# Minibinder variants against a Pseudomonadota copper-binding protein

The target was a copper-binding protein from Pseudomonadota, possibly a single domain of it.

Target sequence: MKTHFAIAAVATLALSGLAYAKGDLTLKPTELEELTVGLGDSGFGVSQQKYELETGKSYTLTIKSTGKKECAWQSPGLFQNIFLRKVEAGGMEIKAVHLTELEFEEEGEAEMFFVPIKPGNYAWYCKGMEERGMKGEFIVK

Starting binder: NDLAKSDKELMRAQLRRAMEIIYGDTGSEEDVAALLQVIRPVYLQDYPDHADQVAEIIQQDFDKFMAEQQ

A model of the two together, with the target as the first chain:
């Protein structure tokens, strides 16, 4: 017999509280400036070093490698703090919950679709090539 | 007409992780709800013919997650 109110109330999110109007069922991602790695005669050049992102905004980023240097592309801080929608590469749609590395052994590209969740400054780099300048950062606010 | 089981399982895993990240950062139910408001239309780009099921999955997973935090 319960003679008192429930011990804990489960909070319920009503769909009527969503930010989007009824007629707005799609939101196209913001396309970030493409990141190319492997530039210059040395192959250590990069096209971009810094991205400024907003939490809760949907983005796509294309990462290209020239293939002049192998690039095990990593951004552990970013990968741990985003909603990962998908990666598109080589005619594939890669559906995953979490990403740890995009490895470019030769010329190629991948497009990452994501929403940043937690603010922070997150390094990206080609693993082992940081001292050569194959690095940058995401500033998420 | 029904979403594939594998799509539902993927969505639930993605939602769980997203809610763990935002709630672990802020401890705010309101922030979890705000994040899910962004994620819903993102899912509708991938599942445009399943808006009701997407909404239902999001609501169910939100309710389950928040109950576990109590």

All structures and binding outcomes here were computed, and none were measured.

Variant 1. The R17->F, I22->T mutant looked like a wash in the predictions, so the starting binder remained the current lead. In helix 1, R17 had rested against target V97 and H98 and hydrogen-bonded to H98. Phenylalanine lost that bond but kept the packing and reached target Q80, while the smaller T22 nearly let go of target I117. Binder Q14 gained a bond to the backbone of target A96, so gains and losses may have cancelled.

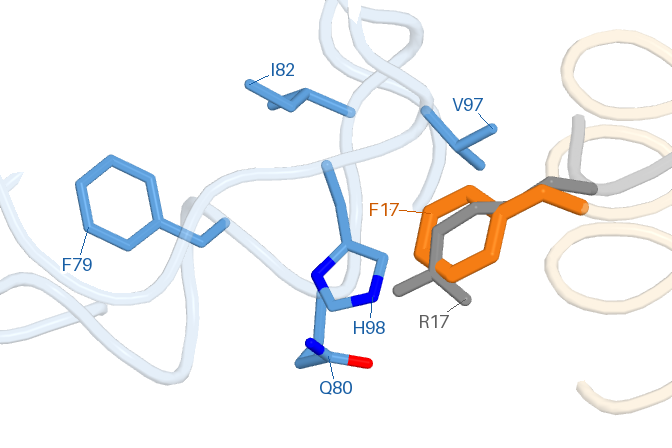
R17->F beside target Q80, V97 and H98, with the old side chain gray, the new one orange and target residues blue. In every panel, a dashed line is a polar contact in that particular model; the description keeps to bonds found in a majority of the models.

Variant 2. With A33->D and R40->M, both in helix 2, the binder was predicted to grip the target less well. A33 had packed against target L13, whereas aspartate only grazed target A6 and I7 in a shifted pose. M40 lost the arginine's faint contact with target L18. A charge may have suited this hydrophobic stretch poorly, though neither mutation was tested alone.

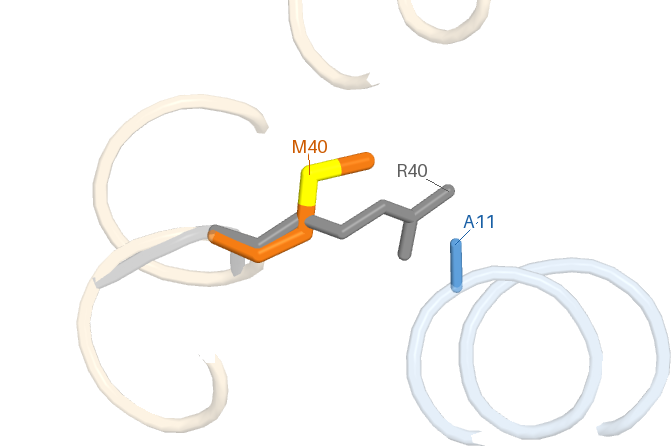
R40->M near target A11, with the old binder laid onto the new pose.

Variant 3. In models of the complex, the Q45->F, A55->F variant bound far less favorably than the current lead. Q45, in helix 2, had hydrogen-bonded to target R85 and the backbone of target L27. Phenylalanine can form neither bond and kept only the packing against R85, and the pose moved. Position 55, in helix 3, had no lasting target contact either way, making the lost bonds the more visible explanation.

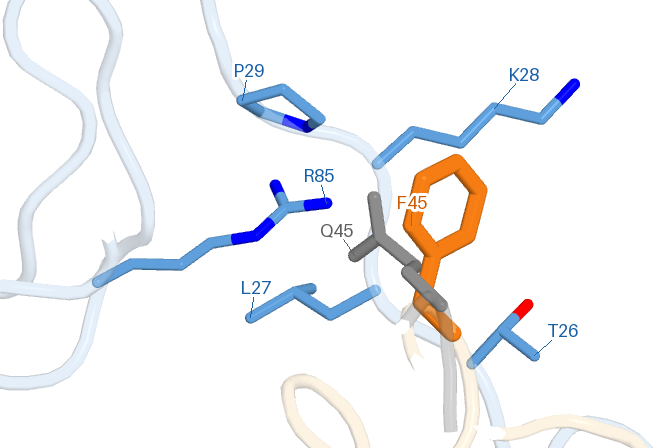
Q45->F beside target L27 and R85.

Variant 4. Together, A13->G, P41->G and V42->Q made the binder stickier in the predictions, and all three were carried forward in the current lead. In helix 2, V42 had simply leaned on target R85. Glutamine's longer side chain, whose amide both donates and accepts hydrogen bonds, bonded to target S58, R85 and the L27 backbone, although binder Q45 lost its own bond to R85. Binder V38 and Q59 gained packing on target V115 and L15, respectively. G13 in helix 1 and G41 in helix 2 stayed marginal to the interface, so Q42 was the likeliest contributor, though it was not isolated.

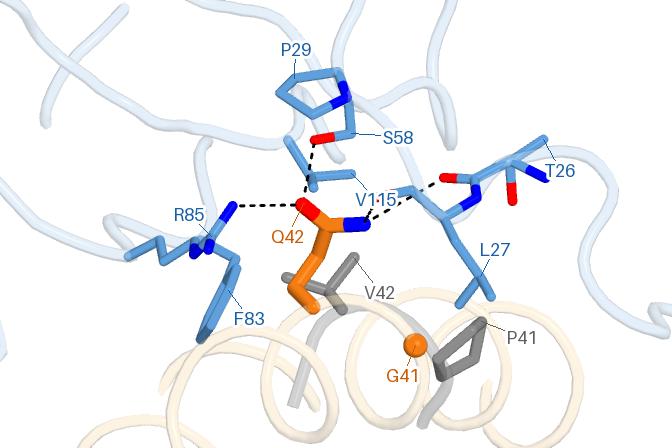
V42->Q and P41->G near target L27, S58 and R85.

Variant 5. The I21->S, Q42->I mutant looked like a step backward for predicted binding. In helix 1, I21 had packed against target N81 and I117; serine still touched I117 and hydrogen-bonded to N81. I42 lay against target F83 and R85 but could make none of the glutamine's hydrogen bonds, and the pose shifted. Both the lost bonds and the smaller hydrophobic surface at 21 may have mattered.

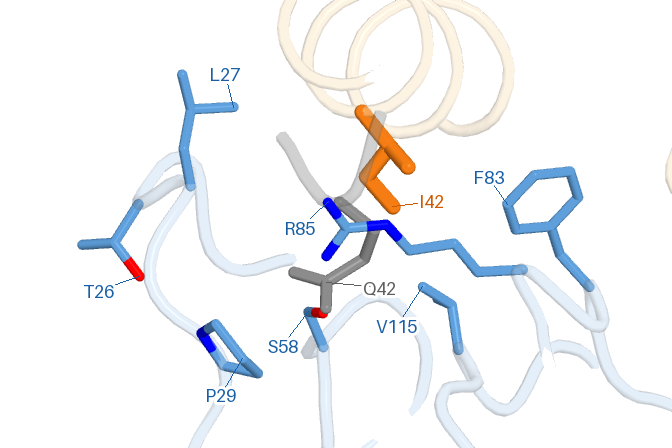
Q42->I among target L27, S58, F83 and R85.

Variant 6. With I21->L, A34->L and V38->S, the modelled grip was much weaker. L21 kept the same partners, target N81 and I117, and position 34 in helix 2 stayed clear of the target. Further along that helix, S38 traded packing on target G56 and V115 for a hydrogen bond to the G56 backbone. The pose moved, and binder R17 left target V97 while gaining backbone bonds nearby. These contacts did not clearly explain so large a drop.

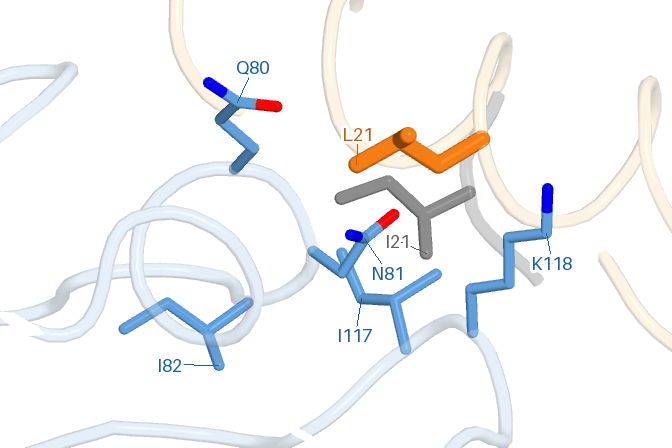
I21->L beside target N81 and I117.

Variant 7. The Q14->K, Q42->R variant was computed to bind far less favorably than the current lead. In helix 1, K14 preserved the glutamine's packing on target F83 and V97 and its bonds to the backbone of target L84 and A96, adding one to the R85 backbone. R42 still bonded to the target L27 backbone but lost the bonds to S58 and R85. Placing two more positive charges near target R85 plausibly outweighed the retained contacts.

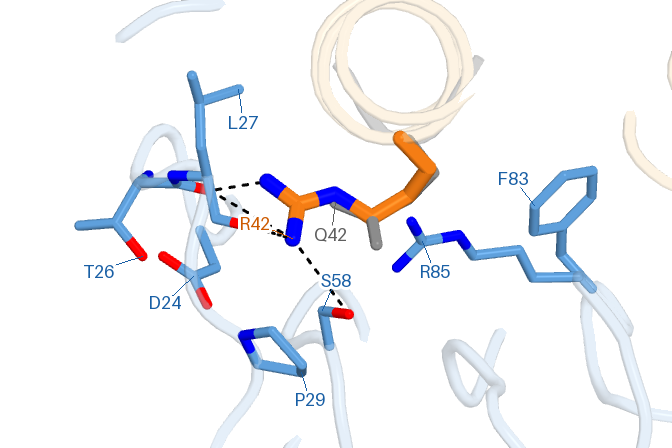
Q42->R beside target L27, S58, F83 and R85.

Variant 8. R17->K and V38->G left the binder no more or less sticky in the predictions, and neither was kept. Lysine retained the contacts with target V97 and H98, packed on Q80 and hydrogen-bonded to the backbone of F79 and I82, whose carbonyls suit an ammonium group. G38, lacking a side chain, lost target G56 and V115. A gain at 17 may have offset a loss at 38.

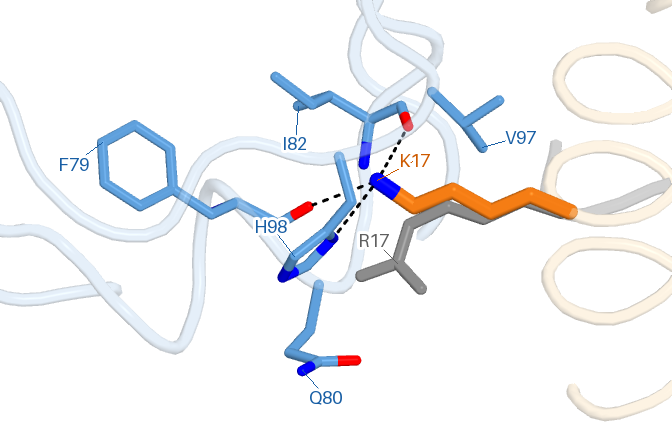
R17->K among target F79, Q80, I82, V97 and H98.

Variant 9. The I21->A, A34->S, Q59->V mutant looked like a long step backward in the models. Alanine still touched target I117 but no longer reached N81. S34 only brushed target L18, and in helix 3, V59 gave up the glutamine's packing on target L15. Binder Q14 also lost target V97. Shortening the side chains at 21 and 59 may have loosened the fit.

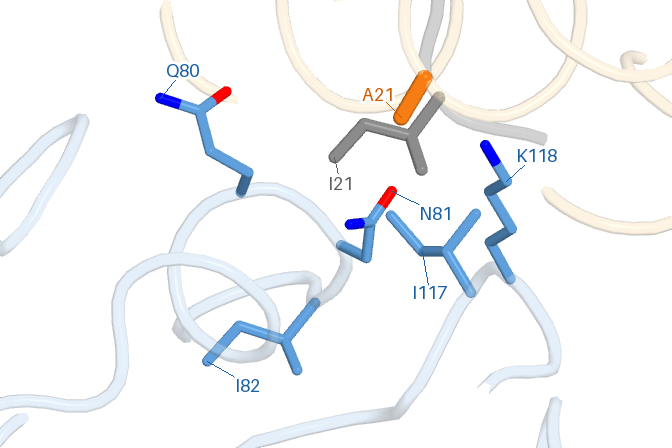
I21->A beside target N81 and I117.

Variant 10. With I39->Y and D46->W, the predicted grip was far poorer. In helix 2, I39 had packed against target F83, and D46 had formed salt bridges with target R85 and K86. The mutant could not be placed reliably, so its contacts were unknown. Tryptophan removed the complementary charge, and either large ring could have crowded the interface.

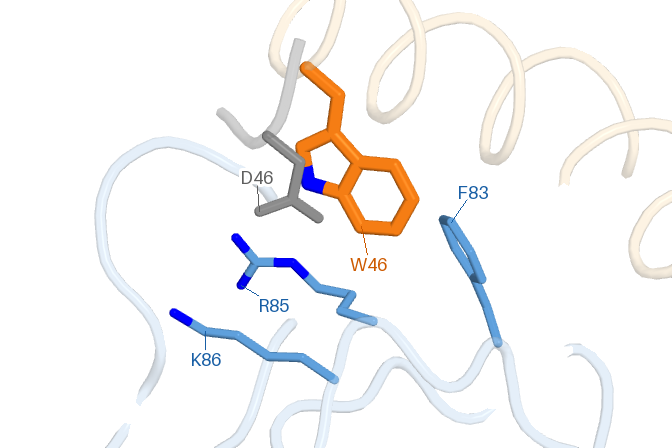
D46->W with target F83, R85 and K86.

Variant 11. In the modelled complex, the Q14->I, G41->I, Q42->V variant bound much less favorably than the current lead. I14 still packed on target F83 and V97, and V42 lay against F83 and R85, but both lost all their hydrogen bonds to the target. I41 merely skimmed target A21 and L25, and the pose shifted. Hydrophobic contact apparently could not replace the two amides.

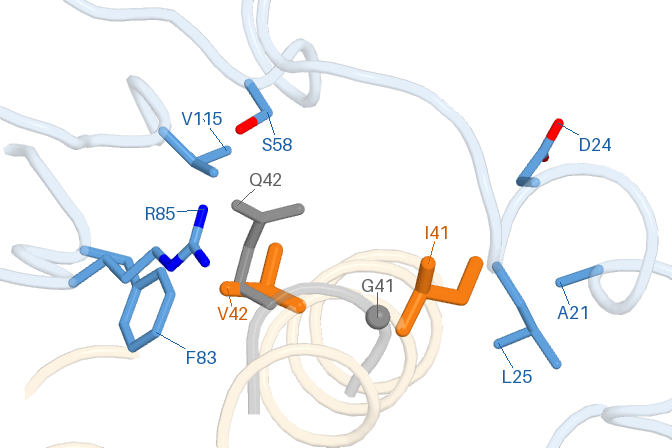
Q42->V and G41->I near target A21, L25, F83 and R85.

Variant 12. I21->F and A33->R rendered the binder far less sticky by prediction. I21 had fitted against target N81 and I117, while A33 had only grazed target L18. No dependable pose emerged to show new contacts. The ring may have been too bulky at 21, although the added charge at 33 could also have been responsible.

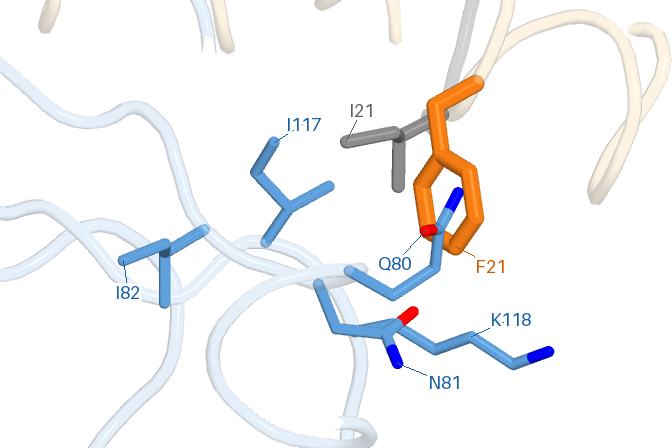
I21->F with target N81 and I117.

Variant 13. The R17->K, E29->R mutant looked like an improvement in predicted binding and became the current lead, with both mutations retained. K17 again added packing on target Q80 and bonds to the F79 and I82 backbone, this time with binder V38 intact. Binder Q42 gained target F83, while binder Q59 lost target L15. Position 29, in helix 2, had no persistent target contact before or after. The lysine offered the clearer explanation, but an indirect effect of the charge reversal remained possible.

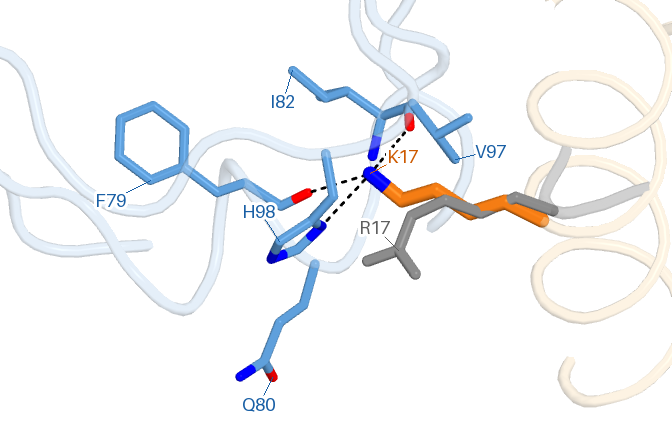
R17->K beside target F79, Q80, I82 and H98.

Variant 14. With D31->A and D52->E, the binder was expected to grip about as well as before, and the current lead stood. Neither position, in helices 2 and 3 respectively, contacted the target consistently with the old or new side chain, which probably explained the tolerance.

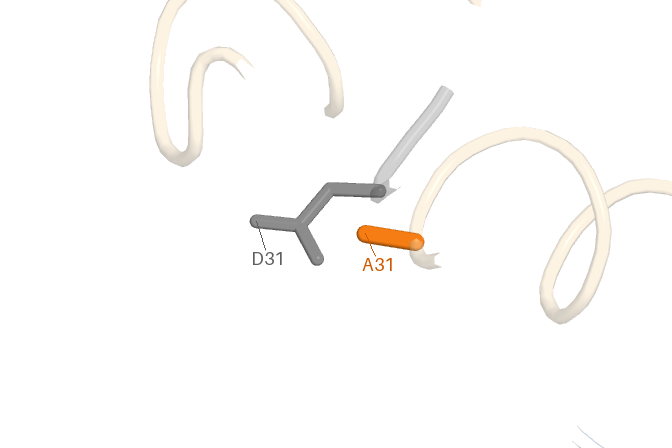
D31->A, with no target residue close enough to be drawn.

Variant 15. The D25->N, I39->A, Q45->H variant was modelled as binding far less favorably than the current lead. N25, in helix 1, stayed against target K118 but lacked the complementary charge. A39 still touched target F83 with a much smaller side chain. H45 added a hydrogen bond to target R85, while binder Q42 lost its bond to the target L27 backbone. Most contacts survived, so thinner packing and weaker charge pairing were only tentative explanations.

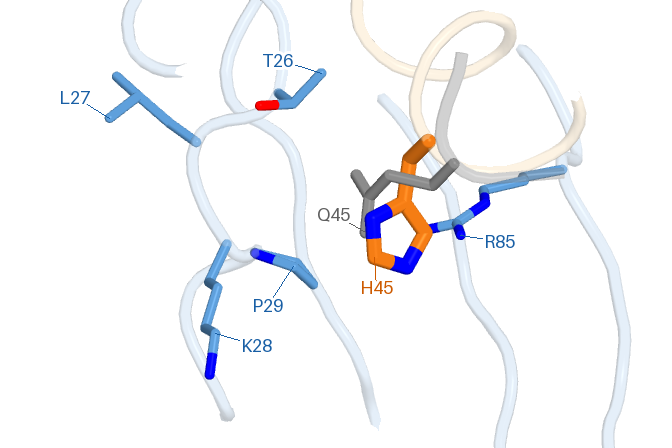
Q45->H beside target L27 and R85.

Variant 16. A18->L and Q42->E lowered the binder's predicted stickiness. In helix 1, A18 had hardly reached target I117, whereas leucine packed on both I117 and F83. E42 kept the bond to target S58 but lost those to R85 and the L27 backbone, despite a charge that might have suited R85. Unlike glutamine, charged glutamate cannot donate a hydrogen bond. Leucine may also have displaced its neighbors, since binder I21 lost target N81 and binder V38 lost target V115.

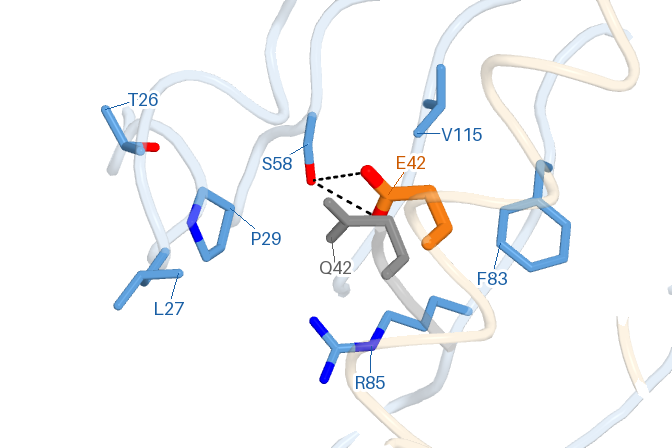
Q42->E among target L27, S58, F83, R85 and V115.

Variant 17. The K17->M, Q37->M, I39->W mutant looked like a major setback in the predictions. No trustworthy pose was obtained. Methionine could not reproduce K17's bonds to target F79, I82 and H98, and Q37, in helix 2, had only brushed target L15. Since variant 1 tolerated a nonpolar residue at 17, crowding of target F83 by W39 seemed the stronger suspect.

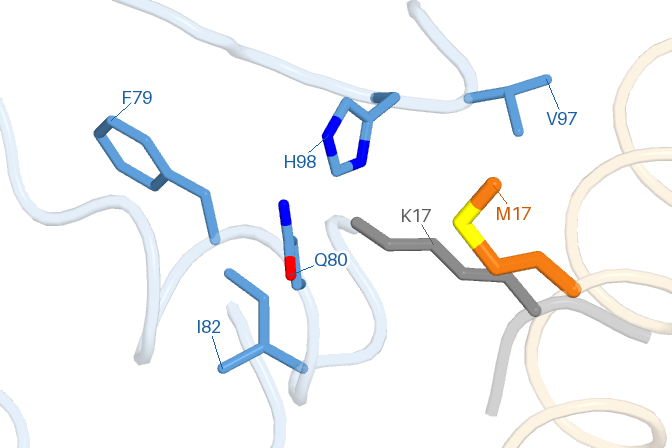
K17->M with target F79, I82 and H98.

Variant 18. With I22->M, R40->W and Y43->M, the computed grip was about the same, and none was carried forward. M22 took over the packing on target I117, and M43, in helix 2, took over that on target F83. W40 reached target L25 where arginine had made no stable contact, while binder Q42 lost F83. Flexible methionine seemed an adequate substitute at both hydrophobic contacts.

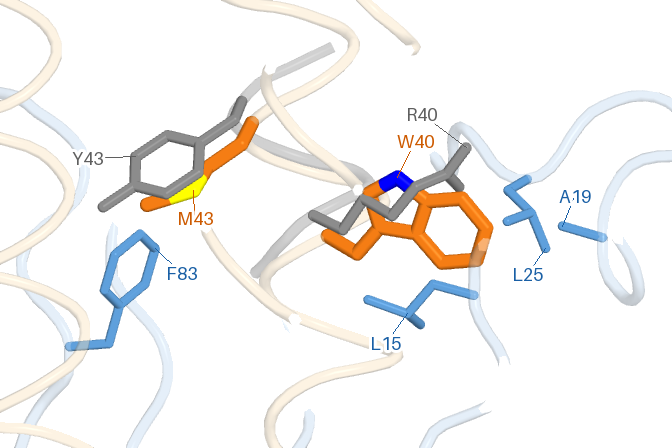
R40->W and Y43->M near target L25 and F83.

The best design was variant 13, carrying A13->G, R17->K, E29->R, P41->G and V42->Q. It was predicted to bind far better than the starting binder, with a confidently modelled interface.

Final binder: NDLAKSDKELMRGQLRKAMEIIYGDTGSREDVAALLQVIRGQYLQDYPDHADQVAEIIQQDFDKFMAEQQ

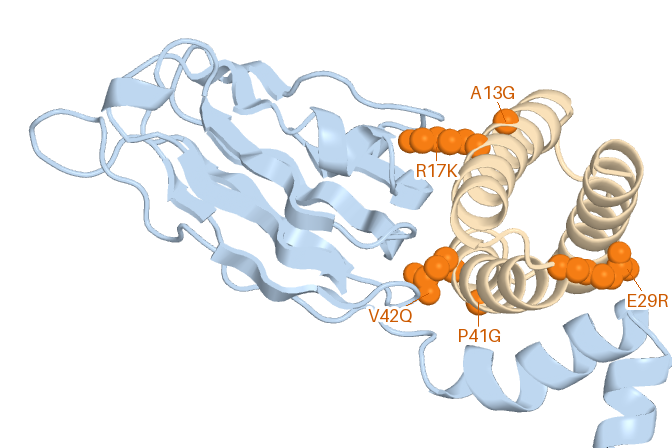
The final complex, with the target pale blue, the binder pale orange and side chains that differ from the start as orange spheres.

The predictions favored a hydrophobic center flanked by well-placed polar groups, although mutations always came in combination and single-position preferences remain inferences. In the center, binder I21, I22 and L35 covered target I117, I39 and Y43 covered target F83, and V38 met target V115. Isoleucine was favored at 21 and 39, where every variant with a replacement fared worse, while 22 and 43 tolerated methionine.

Around that center, the models favored glutamine at binder 42 for target L27, S58 and R85, and glutamine at 14 for target F83, V97 and the L84 backbone. Lysine at 17 suited target H98 and the F79 and I82 backbone. Binder Q45 and D46 were best kept against target R85, with D46 also pairing with K86, as was D25 beside target K118. The predictions argued against large rings at binder 21, 39, 45 or 46, small residues at 21 or 39, extra positive charge near target R85, and hydrophobic or charged substitutes for either Q14 or Q42.